The binder covers a patch of a bacterial VWFA domain-containing protein where a helix, a short stretch of loop and an exposed strand lie together. This surface mixes greasy side chains with charged ones, and the strand offers backbone groups for hydrogen bonding.

Target sequence: MSFLNLALTKDFIFVLSDGQITENEQAIRTHFKKFYVSPNGFLVGITGFHKISEEILVQLHYQPQLMPLEAQEFLLSALLRYKDKRYGLTKKVAYNAVIAFFNNGQPQARTYHMEEGKLSTMDYLGSSLISFPPDDIDFDPNKLISTYLKDGQSLLPKIQLLQRNALYRIAESSKTVNKTVFQEVIKKETQP

Starting design, a 64-residue minibinder: MPDKRRYVIEFARKRNLPGGRYAEIYRVTDEDGNVVELVVIFYDDDDNVIAVRRFRLDRRRRRR

Computed backbone of the complex, before any changes:
Amino acid sequence: MSFLNLALTKDFIFVLSDGQITENEQAIRTHFKKFYVSPNGFLVGITGFHKISEEILVQLHYQPQLMPLEAQEFLLSALLRYKDKRYGLTKKVAYNAVIAFFNNGQPQARTYHMEEGKLSTMDYLGSSLISFPPDDIDFDPNKLISTYLKDGQSLLPKIQLLQRNALYRIAESSKTVNKTVFQEVIKKETQP
Amino acid sequence: MPDKRRYVIEFARKRNLPGGRYAEIYRVTDEDGNVVELVVIFYDDDDNVIAVRRFRLDRRRRRR
């Protein structure tokens, strides 16, 4: 499993992930970035099954021209293409994805969960916290971050610090999350 | 303030089209279990997506 966190705010979208890929209870990669941030102002994160994450994120990396809504359309069809894949497992593979961007000045995201060939989606409009935590912790990472976001503490360095601290806390408890940090920010479009 | 923001998308059928093209049709079910849309993904003969279309369904006419 993995940790991926998004903080959607008025002026910024923050993303963080760890670097670990775990297979058969062993870390097989330690520096795998679980998201792609486009030069055109969207991010896509994918967790839950590393072969699918690699395939989709690589495809996005080689299509830097995609605009956010085109990428959302691409992601839907890409995730559905794997709905029946098993990769040698007895059950169809399960995975999570998210796309996030600013649309008309408002931050938005859509999350996806594939399980048993069915794709569940959830829409987020406006300020939000979104996590894909590992399955071996007993606390909610969003509660750690949200506790410190009250009272207008939305400075860029503060949010990134909160995300890193949540990751470190998870890595102490989880066998599937390491302390490698991948972290980026999307600014609300101020186009020249 | 509560609105329906959660959906389940599930494969329904494939339809072959002229020239080796095809469409995959998916049902979109809302939180109440009602099918509220169809999503149709059109592919060319090389399996590239050429369009994604959504068609809303009129739930008031269905007993299911």
């Amino acid at each position: 499993m993995s940790f991926l966190n998004l903080a959607l705010t008025k002026d910024f979208i923050f993303v963080l992930s760890d670097g670990q890929i775990t297979e058969n209870e062993q870390a097989i990669r330690t520096h795998f970035k679980k998201f792609y941030v486009s030069p055109n102002g969207f991010l896509v994160g994918i967790t839950g099954f590393h072969k699918i994450s690699e395939e989709i994120l690589v495809q996005l990396h080689y299509q830097p021209q995609l605009m956010p809504l085109e990428a959302q359309e691409f992601l839907l069809s890409a995730l559905l293409r794997y709905k029946d894949k098993r990769y040698g497992l007895t059950k169809k593979v399960a995975y999570n994805a998210v796309i996030a961007f600013f649309n008309n000045g408002q931050p938005q995201a859509r999350t996806y969960h594939m399980e048993e060939g069915k794709l569940s989606t959830m829409d987020y409009l406006g300020s939000s916290l979104i996590s894909f935590p590992p399955d071996d912790i007993d606390f909610d990472p969003n509660k750690l971050i949200s506790t410190y976001l009250k009272d207008g503490q939305s400075l860029l360095p503060k949010i990134q610090l909160l995300q890193r601290n949540a990751l470190y806390r998870i890595a102490e408890s989880s066998k599937t999350v390491n302390k490698t940090v991948f972290q980026e920010v999307i600014k609300k479009e101020t186009q020249p | 303030m509560p609105d329906k923001r959660r959906y389940v998308i599930e494969f329904a059928r494939k339809r072959n089209l002229p020239g080796g093209r095809y469409a995959e049709i998916y049902r979109v079910t809302d939180e109440d279990g009602n099918v509220v849309e169809l999503v149709v993904i059109f592919y060319d003969d090389d399996d590239n997506v050429i369009a994604v279309r959504r068609f809303r369904l009129d739930r008031r006419r269905r007993r299911r």

The target's helix presents E73, L76, S77, L80 and R81, its loop presents K83, and its strand runs from K118 to L125. The binder's first strand pairs with that strand, while its other strands face the helix and loop. Every structure and outcome here comes from computational prediction of the interface, not from measurement.

Mutations are always in the binder. Each variant is built on and compared with the reference, meaning the best design so far.

## Variant 1: positions 39, 43 and 52

V to P at position 39, Y to W at position 43 and V to G at position 52 together cause a large decrease in predicted affinity. The tryptophan rests against the target's R81, which tyrosine only grazed, but the binder loses V52's contact with the target's E73 and V39's light touch on L76. Proline and glycine both tend to destabilize strands, which may add to the cost.

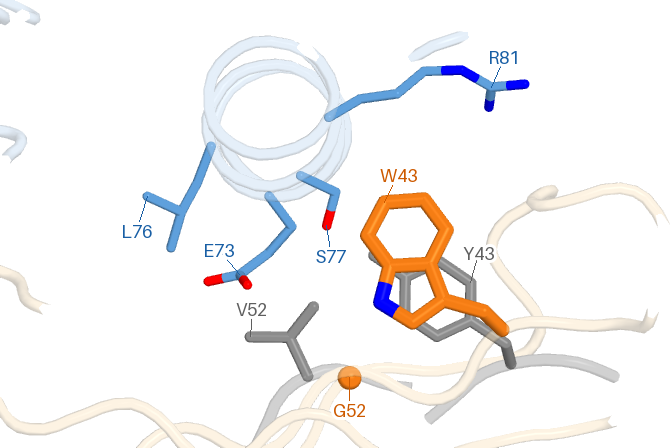
Y to W at position 43 and V to G at position 52 near E73, L76, S77 and R81, with old side chains gray, new ones orange and target residues blue. These views use one predicted model apiece and draw its polar contacts as dashes; only those that persist from model to model count as bonds in the text.

## Variant 2: position 6

R to H at position 6 outperforms the starting design in silico and becomes the reference. Both side chains lie against the target's M122 from the first strand, so the contacts do not explain the gain. A compact ring may simply sit well on methionine.

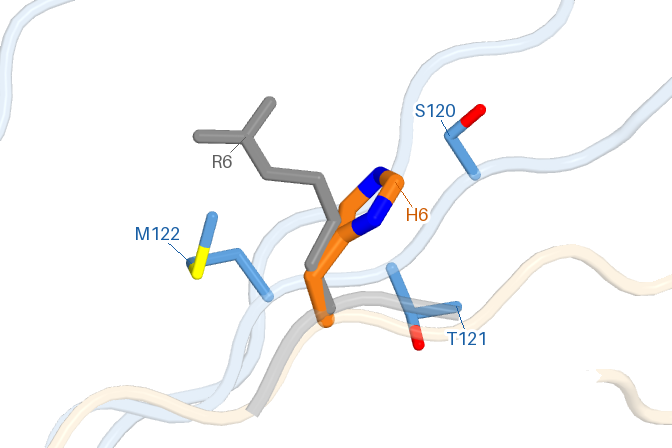
R to H at position 6, beside the target's S120, T121 and M122.

## Variant 3: position 3

With D to W at position 3, predicted affinity decreases. The aspartate, in the binder's opening loop, has no steady partner, whereas tryptophan leans on the target's L125 and forms a backbone hydrogen bond with it. Why the added contact fails to pay off is unclear.

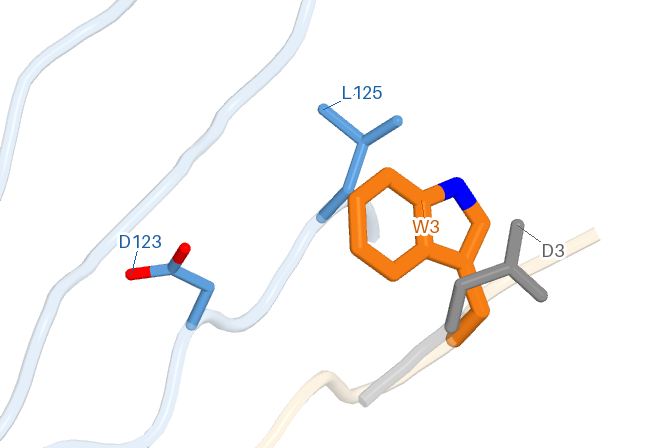
D to W at position 3, with the target's D123 and L125.

## Variant 4: position 5

R to D at position 5 leaves predicted affinity about the same, and the reference stays. This loop residue stops packing against the target's D123 but keeps its backbone hydrogen bond there. That even a charge reversal is tolerated suggests the backbone does most of the work.

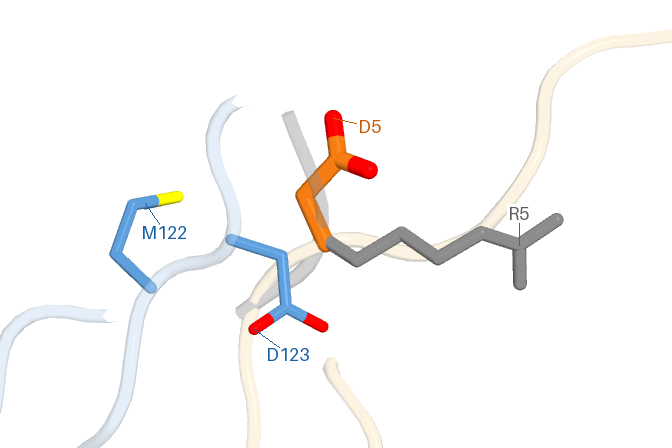
R to D at position 5, next to the target's M122 and D123.

## Variant 5: positions 4 and 5

K to E at position 4 with R to A at position 5 ranks lower. The glutamate settles against the target's M122 and Y124, where lysine had no steady contact. Alanine keeps the backbone bond to D123 and loses the packing, much as aspartate did without penalty, so the contacts give no clear cause.

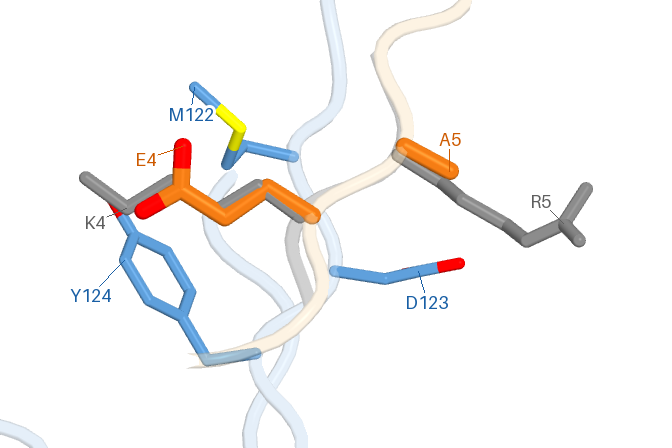
K to E at position 4 and R to A at position 5, alongside the target's M122, D123 and Y124.

## Variant 6: positions 3, 10 and 11

D to E at position 3, E to K at position 10 and F to Y at position 11 are predicted to diminish binding sharply. E3 gains a backbone bond to the target's L125, and Y11 still lies against K83. But the salt bridge from position 10 to the target's K118 gives way to neighboring positive charges, and the binder's I9 loses contact with L80. The charge reversal is a plausible culprit, though it is not tested alone.

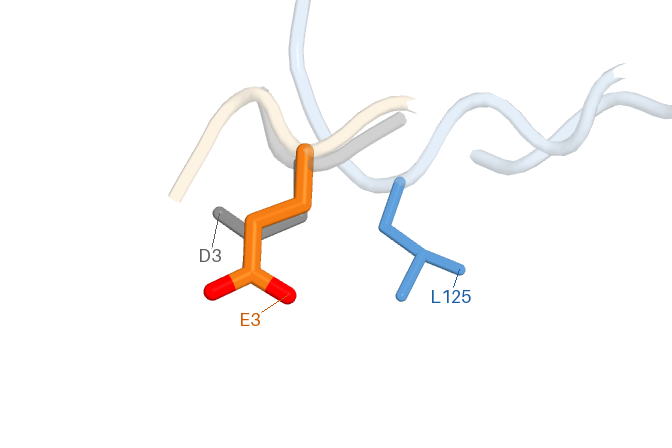
D to E at position 3, near the target's L125.

## Variant 7: positions 2, 3 and 52

P to D at position 2, D to P at position 3 and V to F at position 52 rank about level with the reference, which is kept. Neither loop position holds a steady contact before or after. On the fourth strand, phenylalanine reaches the target's L76 as well as E73, and the binder's I9 also meets L76, with no net benefit.

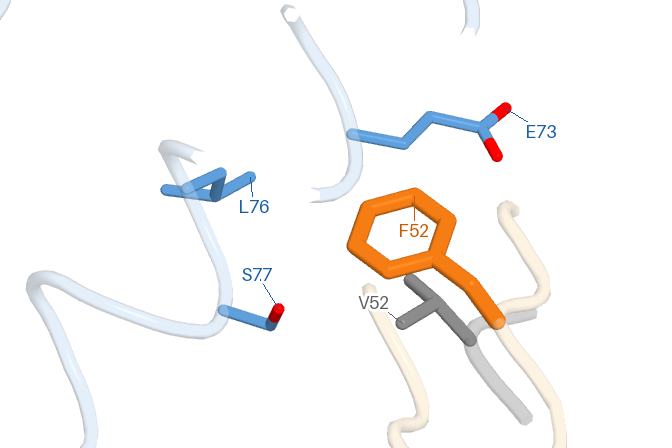
V to F at position 52, facing the target's E73, L76 and S77.

## Variant 8: positions 5, 26 and 48

A variant with R to W at position 5, Y to R at position 26 and N to I at position 48 underperforms badly in silico. The complex cannot be placed with confidence, so new contacts are unknown. In the reference, R5 meets the target's D123 and N48 brushes R81, while Y26, on the second strand, covers L80 and K83 and hydrogen-bonds to K83. Swapping that ring for a positive charge beside lysine may be the costliest part.

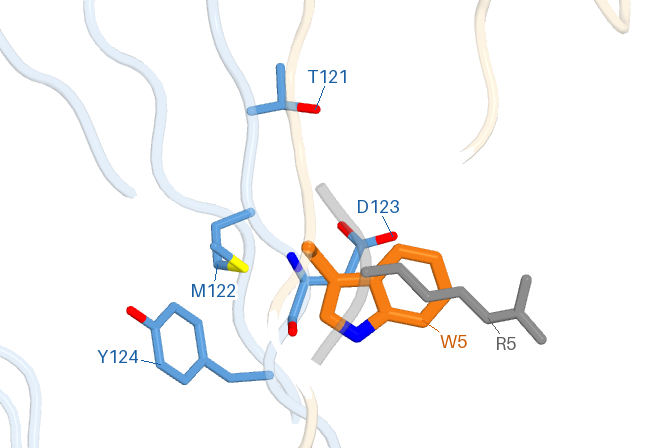
R to W at position 5, with the variant laid onto the earlier design's pose near the target's T121 to Y124.

## Variant 9: positions 3, 8 and 41

Predicted affinity falls steeply with D to G at position 3, V to F at position 8 and I to V at position 41. No reliable pose emerges. Position 3 had no steady contact, but V8 skims the target's K118 to S120, where a ring could crowd the paired strands. Shortening I41 could also loosen the third strand's fit against the target's S77 and L80.

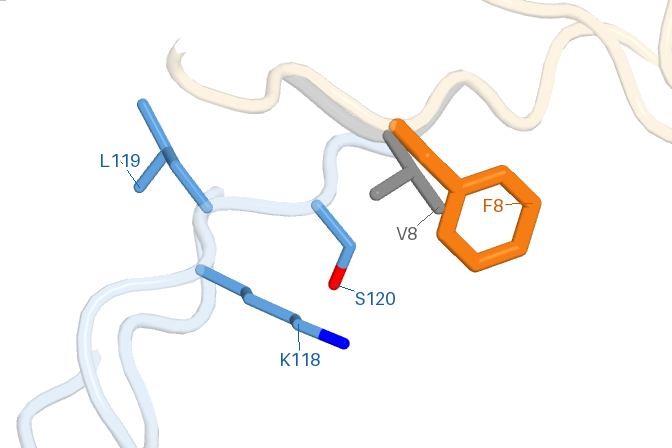
V to F at position 8, by the target's K118, L119 and S120.

## Variant 10: position 11

F to D at position 11 ranks far lower. The phenylalanine lies against the target's K83, and without it the binder has no dependable placement. Aspartate might look like a natural partner for lysine, but the hydrocarbon stem of K83 seems to need a broad nonpolar face.

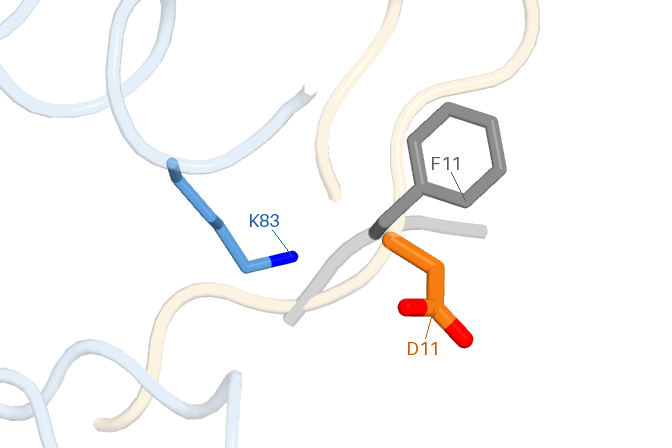
F to D at position 11, beside the target's K83.

## Variant 11: positions 24, 52 and 54

Combining E to S at position 24, V to P at position 52 and R to L at position 54 greatly decreases predicted affinity. The pose becomes uncertain. In the reference, E24 forms a salt bridge with the target's K83, V52 sits against E73 and R54 grazes L76. Serine cannot supply that bridge, and proline may distort the fourth strand.

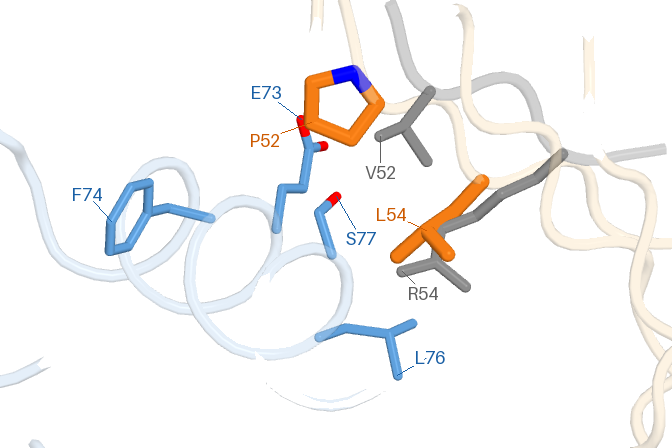
V to P at position 52 and R to L at position 54, near the target's E73, F74, L76 and S77.

## Variant 12: positions 6 and 7

H to F at position 6 with Y to H at position 7 is predicted to boost binding, and both carry forward. Phenylalanine covers the target's S120 as well as M122, while position 7 keeps its backbone bond to T121. The wider nonpolar contact is a reasonable explanation, but either mutation could contribute.

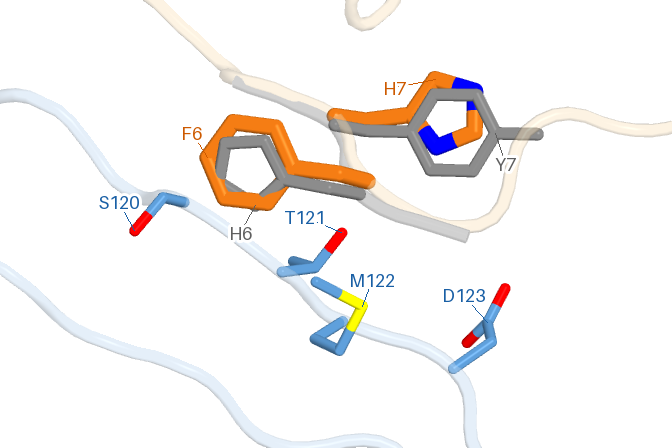
H to F at position 6 and Y to H at position 7, along the target's S120 to D123.

## Variant 13: positions 6 and 10

F to T at position 6 and E to W at position 10 put the variant far below the reference in the ranking. No trustworthy pose is found. Threonine offers less surface to the target's S120 and M122, and tryptophan cannot form the salt bridge to K118. As in variant 6, losing E10 accompanies a large drop.

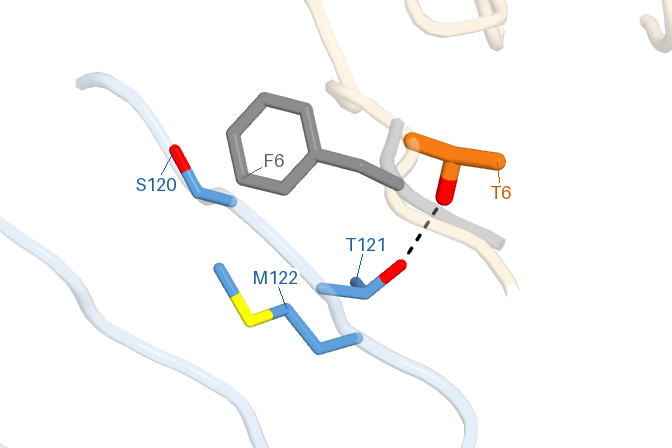
F to T at position 6, opposite the target's S120, T121 and M122.

## Variant 14: positions 6 and 37

Predicted affinity is essentially unchanged by F to R at position 6 with E to L at position 37, so neither is kept. Arginine retains the target's M122 but loses S120, and position 37 makes no steady contact either way. A new salt bridge from the binder's R54 to the target's E73 may offset the loss. A ring at position 6 is evidently not essential.

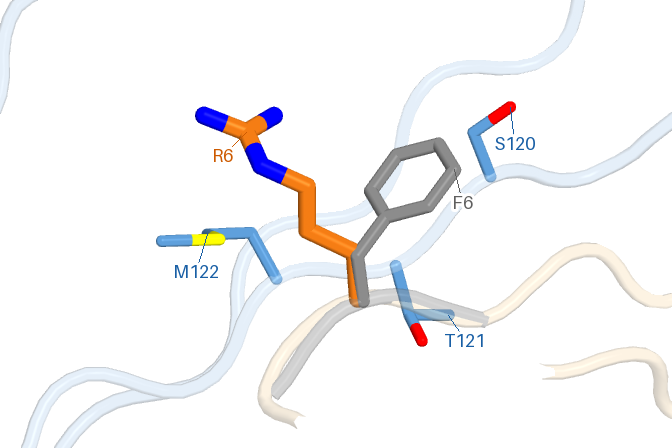
F to R at position 6, with the target's S120, T121 and M122.

## Variant 15: positions 39, 54 and 58

V to L at position 39, R to H at position 54 and D to P at position 58 increase predicted affinity, giving a new reference. The longer leucine settles onto the target's L76, which valine only brushed. Histidine lies against E73 and hydrogen-bonds to it, where arginine just skimmed L76. Position 58, in a loop, has no steady contact, so a closer fit to the helix is the likely source, though no mutation is isolated.

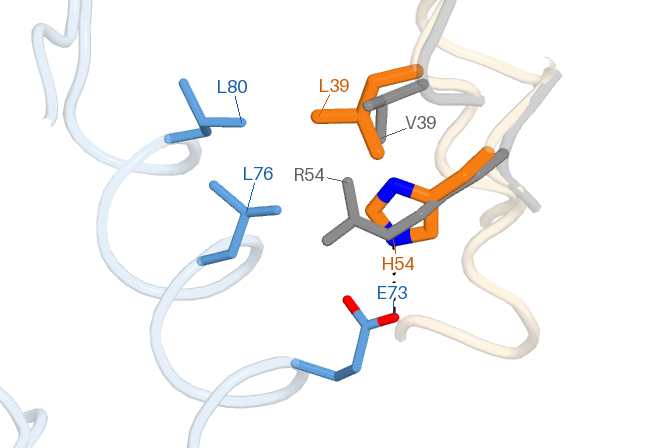
V to L at position 39 and R to H at position 54, against the target's E73, L76 and L80.

## Variant 16: positions 8, 11 and 26

With V to F at position 8, F to V at position 11 and Y to D at position 26, the design ranks much lower. Its placement is no longer confident. Both rings that lay against the target's K83 are gone, including the one covering L80, and position 8 again brings bulk beside K118 to S120. Any of these could be responsible.

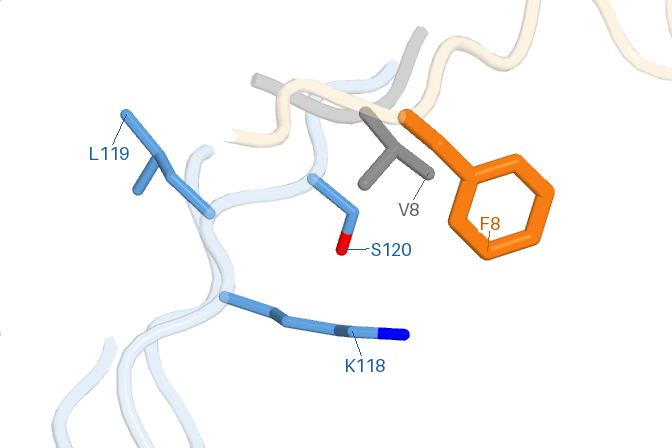
V to F at position 8, next to the target's K118, L119 and S120.

## Variant 17: position 11

F to I at position 11 is predicted to weaken binding greatly. The contact with the target's K83 disappears, isoleucine finds no steady partner, and the binder shifts to a different pose. Together with variant 10, this suggests that being greasy is not enough and that the flat ring matters.

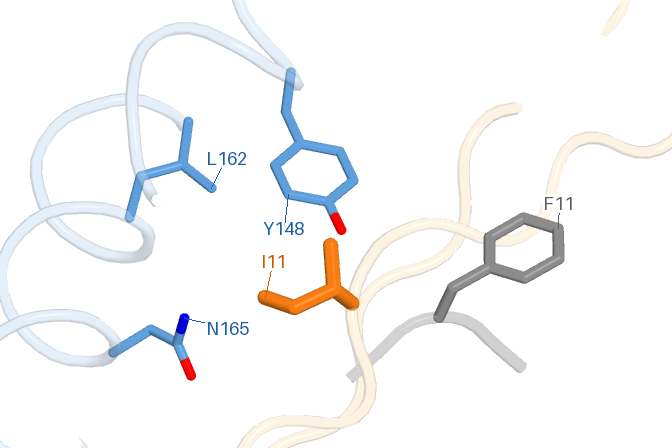
F to I at position 11, with the old binder laid onto the new pose near the target's Y148, L162 and N165.

## What the target wants

The best design is variant 15, which ranks far higher than the start and has a confidently predicted interface. It carries F6, H7, L39, H54 and P58.

Final sequence: MPDKRFHVIEFARKRNLPGGRYAEIYRVTDEDGNVVELLVIFYDDDDNVIAVRHFRLPRRRRRR

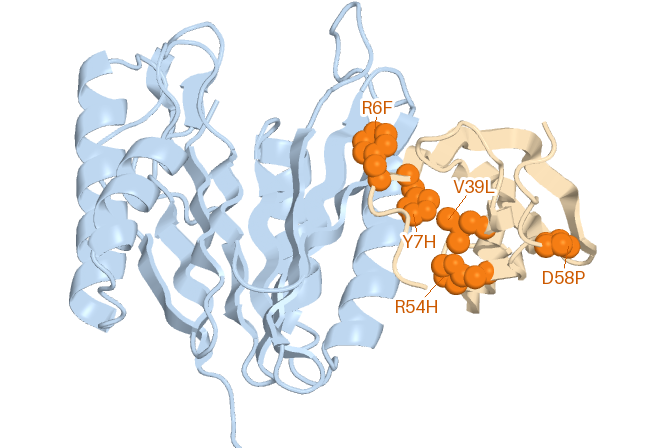
The final complex, with the target pale blue, the binder pale orange and side chains that differ from the start as orange spheres.

The predictions favor a binder that pairs with the target's strand, with backbone bonds from positions 5, 7 and 9 to D123, T121 and L119. The side chains at 5 and 7 have some latitude, and I9 adds nonpolar contact with L119 and L80. Position 6 does well with a ring over M122, though arginine can serve. Position 10 appears to want an acid facing K118.

Around the target's K83, the predictions favor the binder's F11 and Y26, with E24 supplying the opposite charge. The evidence is firmest for F11, the only one of these mutated alone. Along the helix, they favor nonpolar side chains at 39, 41 and 52, a hydrogen-bonding partner for E73 at 54, and a backbone bond from D47 to R81.

Above all, they argue against aspartate or isoleucine at position 11. Combined mutations also caution against losing E10 or Y26, adding bulk at position 8, and placing proline or glycine in the strands that face the helix. Extra contacts from the binder's opening loop bring no predicted gain.